# Single mutations in a minibinder against Babesia ADP-ribosylation factor

A loop lysine stands out in this site on Babesia ADP-ribosylation factor, next to a helical stretch rich in tyrosine and arginine. The binder is a 64-residue miniprotein.

Target sequence: MAFLLEKIANIRKTQNINVFLCGLRSSGKTTLLYKSLMNDWHNICTEIEPTTLYHYEELHFGGMKYGIWDFSGDVKVRYIPAYVARQVQATAVVYLVTGMEHSTTARNEMMDWIHSMERDDAFATSIFIVLFNKISPDEHSHSMEEYMKDNLLNKDRFLFLNVNVTLGLHDPNWVKALEIIRTHYKKHTTAS

Starting binder: MTELQYVAIIYGIESDNKEEIVKRLRNIAETGEYEIDGETYGAEDEIDIFFINLAKAILEAVEQ

Here is the predicted structure of the unmutated complex.
């Protein structure tokens, strides 16, 4: 078995709030992740195979342990989240939008990726959160939010928040997202 | 099949037939080409090389 499969199997044994952090290349997802870890984790994994497709880090927040899966934004990696979601329960999908989705190609790639998870039964109980990264404000997040609402299969599953990824856990909307994810996790774990 | 079926999802393969999955993975390992959503990729970048090597590693594990 590949190193990827062994690593996922080990993580599967934990009781983490699994968050799937997604977005196109240069969206700021890795920045958000490591700024949220603060002082404890600036090391990049030196192993090539798992870190080519995703970075996995554990965030301790609000008395809970979050397993953050920072997936590569490359289109070739599109089905890696679906594979992982069948191994661990994906409590949340967090999609980071930079406002650089100006071209029709970039917008289609974004929506194709979101739809691939929206349609997949492995994500049927996942909460979807779209983060607009204010660091790149050239396009209005309002117009992108309207575009996405018009193109999502079920817009009522989606929350939309503005963030500054450089603030990490000092960003009140990112903290709000983490709190909403925790509430969703407890509701679907305890009520079962 | 459960693990092989789940791993095949990485390549966008939806099948419950172990022999079909193995055949498709062997083709990837032999040609150095794989397909995601109708687009064919070769061994050009780091991701391509990983996917090709993963197919080889899966085949080795299955055939033990």

Initially, binder D45 and D48 form salt bridges with that lysine, target K76. The binder's first helix lies against target I80, A82, Y83 and R86, while binder D37 meets target R78 and Y79. All structures and outcomes here are computed, and none rests on a measured affinity. Each mutant is made from, and compared with, the current lead.

## 1. Y6Q

Y6Q, in the binder's first helix, is predicted to bind more tightly and becomes the current lead. The tyrosine rested against target Y83 and R86. Glutamine keeps the Y83 contact and hydrogen-bonds to target Q87, suggesting that a flexible amide suits this polar edge. Elsewhere, binder I36 gains contact with target K76, and binder F51 shifts from K76 to target V77.

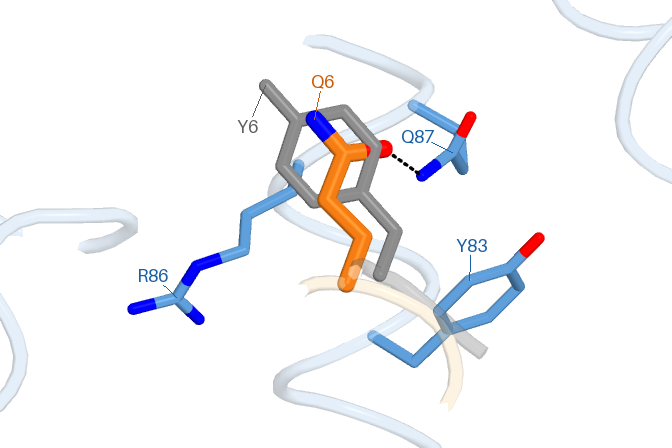
Y6Q beside target Y83, R86 and Q87, with the old side chain in gray, the new one in orange and target residues in blue. Throughout, dashed lines are the polar contacts of just the one model drawn; the text goes by what most predictions agree on, which may be fewer bonds.

## 2. D45N

The loop mutation D45N comes out behind in the prediction. Aspartate formed a salt bridge with target K76, whereas neutral asparagine only grazes it, and binder F51 loses target V77. The salt bridge apparently outweighs any repulsion between the aspartate and nearby target D74.

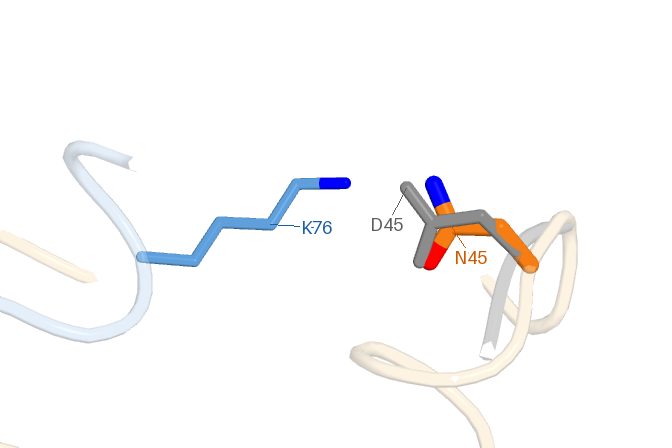
D45N with target K76.

## 3. I9P

Predicted binding is sharply reduced by I9P, in the first helix. Isoleucine lay against target A82 and R86; proline makes only a glancing contact with target Y79, and other contacts rearrange. Lacking a backbone NH, proline may distort the helix as well as remove useful nonpolar surface.

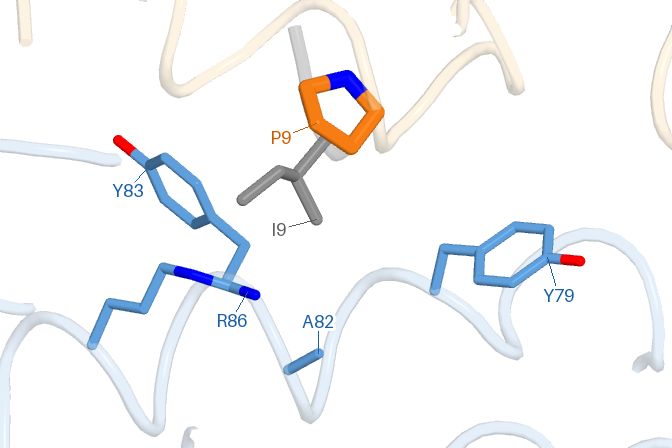
I9P with target Y79, A82, Y83 and R86.

## 4. F51Q

F51Q, in the third helix, is a better predicted binder and is carried forward. Phenylalanine touched target V77, while glutamine hydrogen-bonds to the backbone of target K76. Binder I47 also loses its V77 contact. Satisfying a backbone polar group in this target loop seems worth more than the hydrophobic contacts given up.

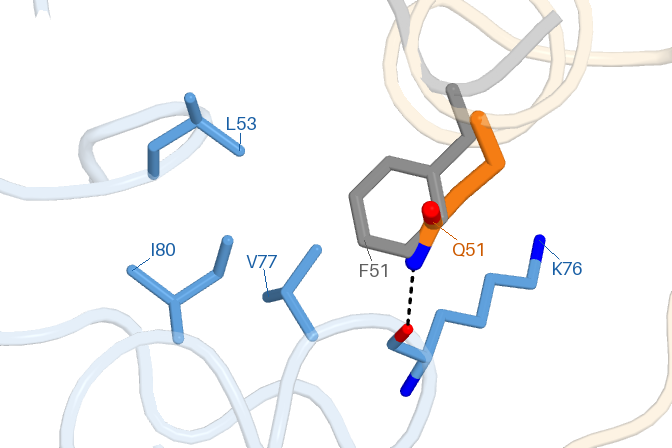
F51Q with target L53, K76, V77 and I80.

## 5. I9F

I9F scores below the current lead in predicted binding. The ring retains this helical position's contact with target R86 but loses target A82. It probably fits the space beside the alanine less well than a compact, branched side chain does.

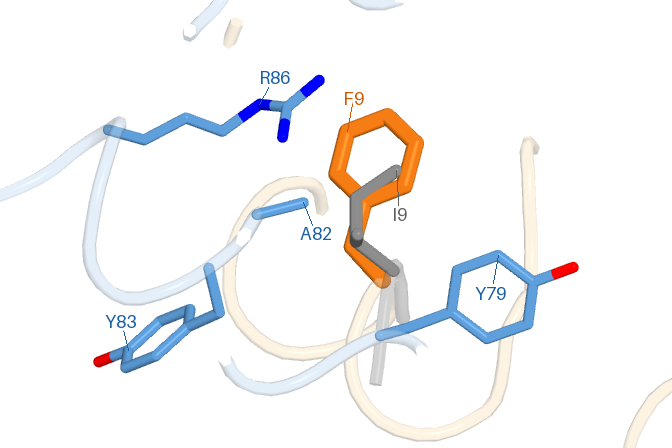
I9F with target Y79, A82, Y83 and R86.

## 6. G12L

G12L, in the loop after the first helix, is predicted to bind much more weakly. Glycine just brushed target Y79, and with leucine the complex cannot be modelled reliably. There may be no room for a side chain, or the loop may need a backbone shape that glycine allows.

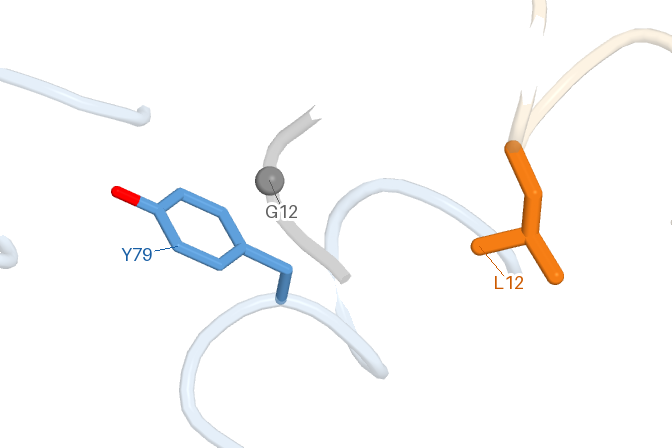
G12L, laid onto the earlier design's pose, with target Y79.

## 7. E46Y

E46Y, in the third helix, falls far behind in the prediction. Glutamate made only marginal contact with target T52, yet the tyrosine mutant has no dependable binding arrangement. So slight a contact does not explain so large a loss.

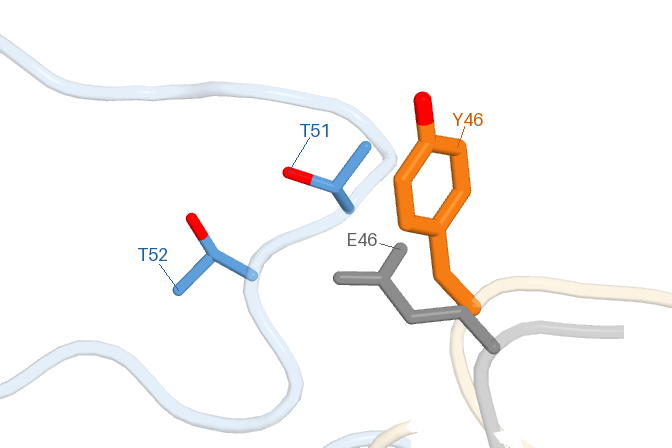
E46Y with target T51 and T52.

## 8. F50I

With F50I, also in the third helix, predicted binding is essentially unchanged, and the current lead keeps phenylalanine. The ring touched target M1 and L53, while isoleucine reaches only L53. Hydrophobic contact with the leucine may be sufficient here.

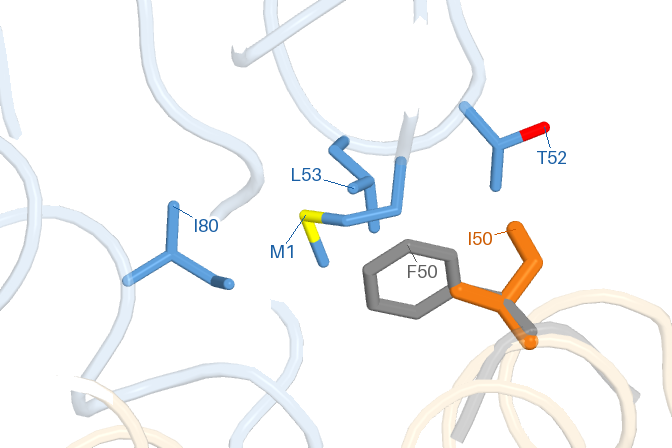
F50I with target M1, T52, L53 and I80.

## 9. Y34M

Y34M, in the first strand, is a much poorer predicted binder. Tyrosine lay at the fringe of target K76, and methionine leaves the binder's placement uncertain. The contacts offer little explanation, although the ring may support the binder's own fold.

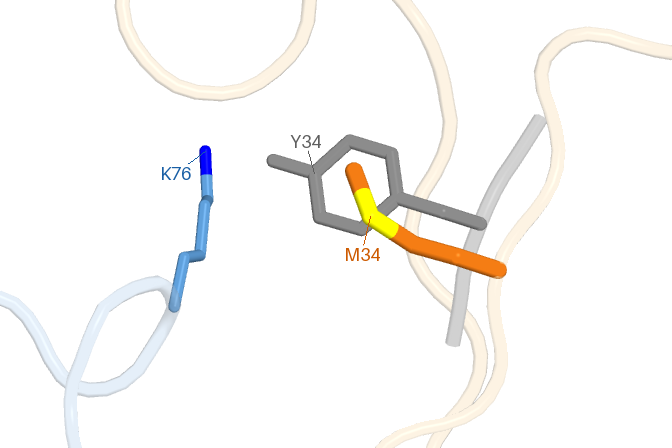
Y34M with target K76.

## 10. I36Y

I36Y, on the same strand, scores far below the current lead in predicted binding. Isoleucine nestled against target K76 and Y79, but no convincing complex emerges with tyrosine. A long, rigid ring plausibly crowds this part of the interface.

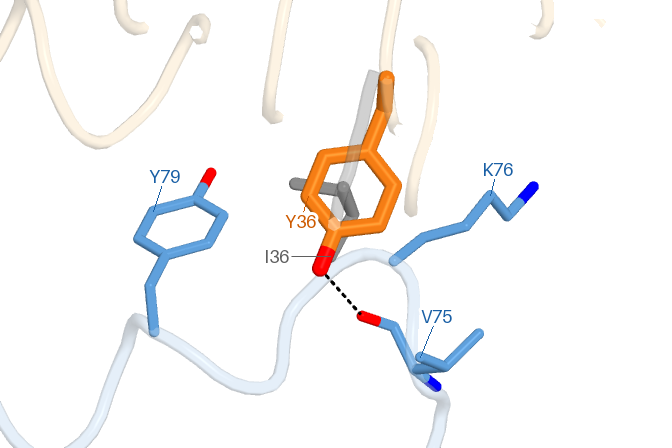
I36Y with target V75, K76 and Y79.

## 11. E14Y

Predicted binding is improved by the loop mutation E14Y, which joins Y6Q and F51Q in the current lead. Glutamate had no persistent target contact. Tyrosine leans against target Y79 and D120 and hydrogen-bonds to the latter. The gain likely comes from extending the interface with a side chain that offers both an aromatic surface and a hydroxyl donor.

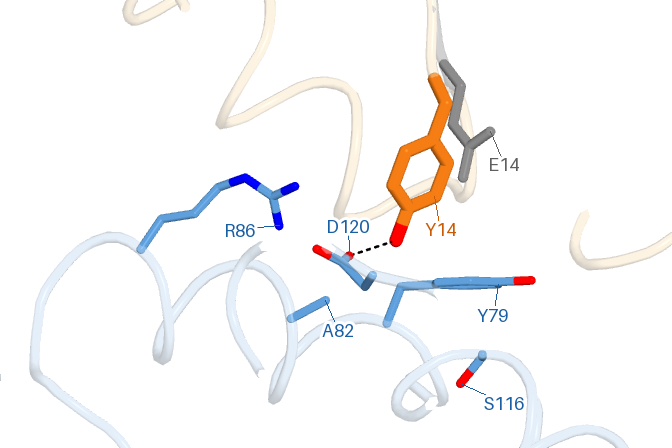
E14Y with target Y79, A82, R86, S116 and D120.

## 12. D37I

D37I, in the loop following the first strand, is predicted to bind more weakly. Aspartate formed a salt bridge with target R78 and a hydrogen bond to target Y79. Isoleucine touches both residues but can make neither bond, and binder Y14 sits less closely against target D120. Nonpolar contact appears to be a poor substitute for the carboxylate.

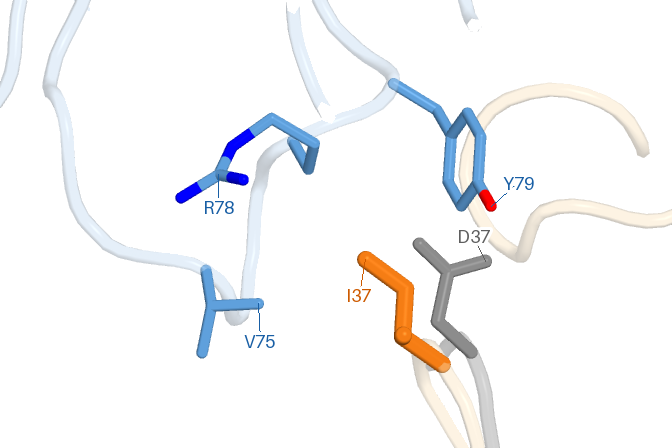
D37I with target V75, R78 and Y79.

## 13. Y14R

Y14R comes out behind in the prediction. Arginine forms a salt bridge with target D120 from this loop, but gives up tyrosine's contact with target Y79 and brings positive charge close to target R86. Binder Q6, which touches R86 in the current lead, no longer does so. Repulsion and the lost ring contact probably outweigh the new charge pair.

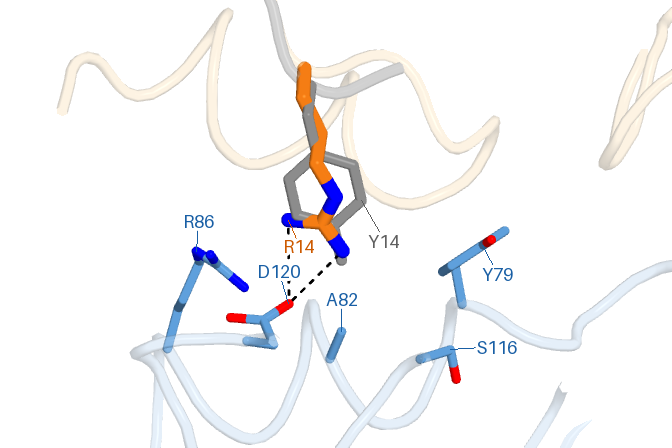
Y14R with target Y79, A82, R86, S116 and D120.

## 14. M1F

M1F, at the binder's N-terminus, is predicted to bind far more weakly. The methionine rested along target R86, whereas the phenylalanine mutant cannot be positioned with confidence. A flexible chain may follow the arginine better, but this contact alone hardly accounts for the size of the drop.

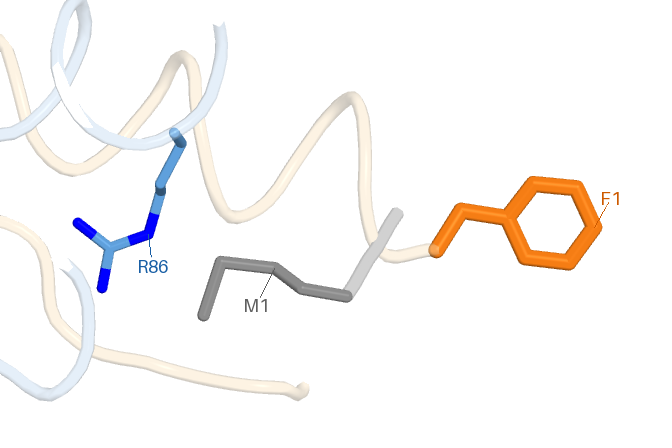
Binder M1F, laid onto the earlier design's pose, with target R86.

## 15. I9V

I9V scores about level with the current lead in predicted binding and is not adopted. Valine preserves isoleucine's contacts with target A82 and R86. Together with the proline and phenylalanine mutants, this suggests that the position suits a compact, branched aliphatic side chain, with some tolerance in length.

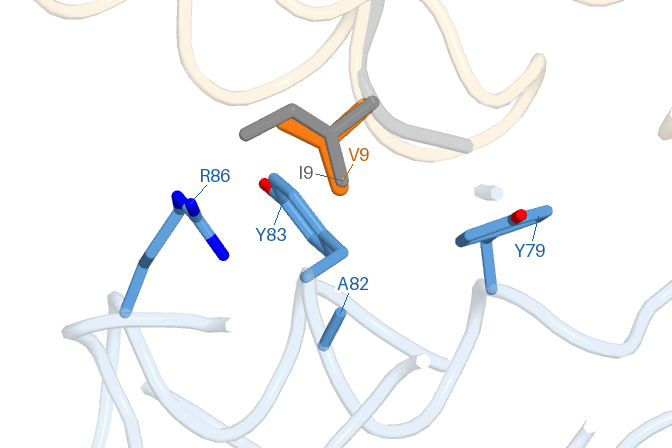
I9V with target Y79, A82, Y83 and R86.

## 16. E46A

Predicted binding is greatly reduced by E46A. In the current lead, this third-helix glutamate rests against target T52; with alanine, no reliable complex is obtained. Since both a larger and a smaller replacement fare badly, bulk alone is an unlikely cause. Glutamate's charge or a role in the binder's structure may matter, though the contacts do not settle this.

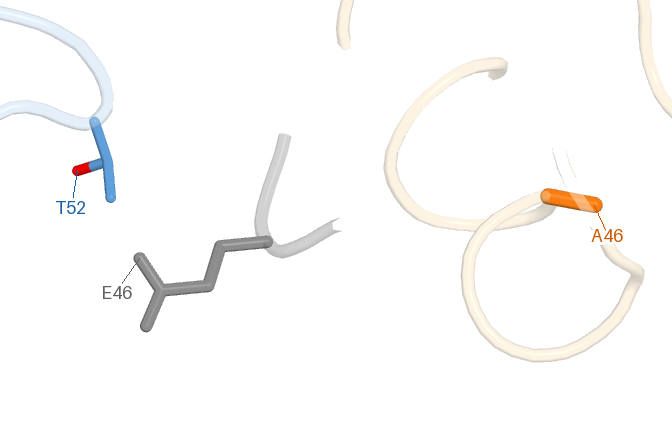
E46A, laid onto the earlier design's pose, with target T52.

## The best design and what the target favors

The best design is Y6Q + E14Y + F51Q. It comes out far ahead of the starting binder in the prediction, and its interface is modelled with confidence.

Final binder: MTELQQVAIIYGIYSDNKEEIVKRLRNIAETGEYEIDGETYGAEDEIDIFQINLAKAILEAVEQ

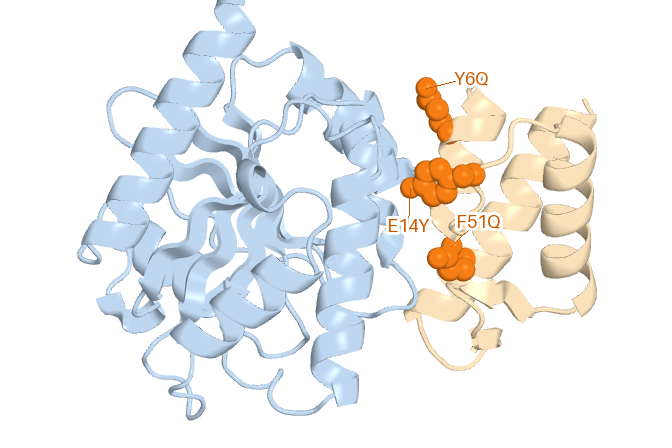
The whole final complex, with the target in pale blue, the binder in pale orange and the side chains that differ from the start as orange spheres.

The predictions favor acidic binder residues opposite the target's basic ones: D45 at target K76, which binder D48 also engages, and D37 at target R78. They also favor neutral hydrogen-bonding side chains, with binder Q6 reaching target Q87, Q51 reaching the K76 backbone, and Y14 spanning target Y79 and D120.

Nonpolar contacts appear to depend on shape. Binder position 9 suits isoleucine or valine against target A82 and R86, position 36 suits isoleucine against target K76 and Y79, and position 50 accepts phenylalanine or isoleucine against target L53.

The predictions argue against neutralizing binder D37 or D45, placing arginine at binder position 14, introducing proline at 9, or putting aromatic rings at 1, 9 or 36. They also favor retaining binder G12, Y34 and E46, whose modest target contacts understate how poorly the tested replacements fare.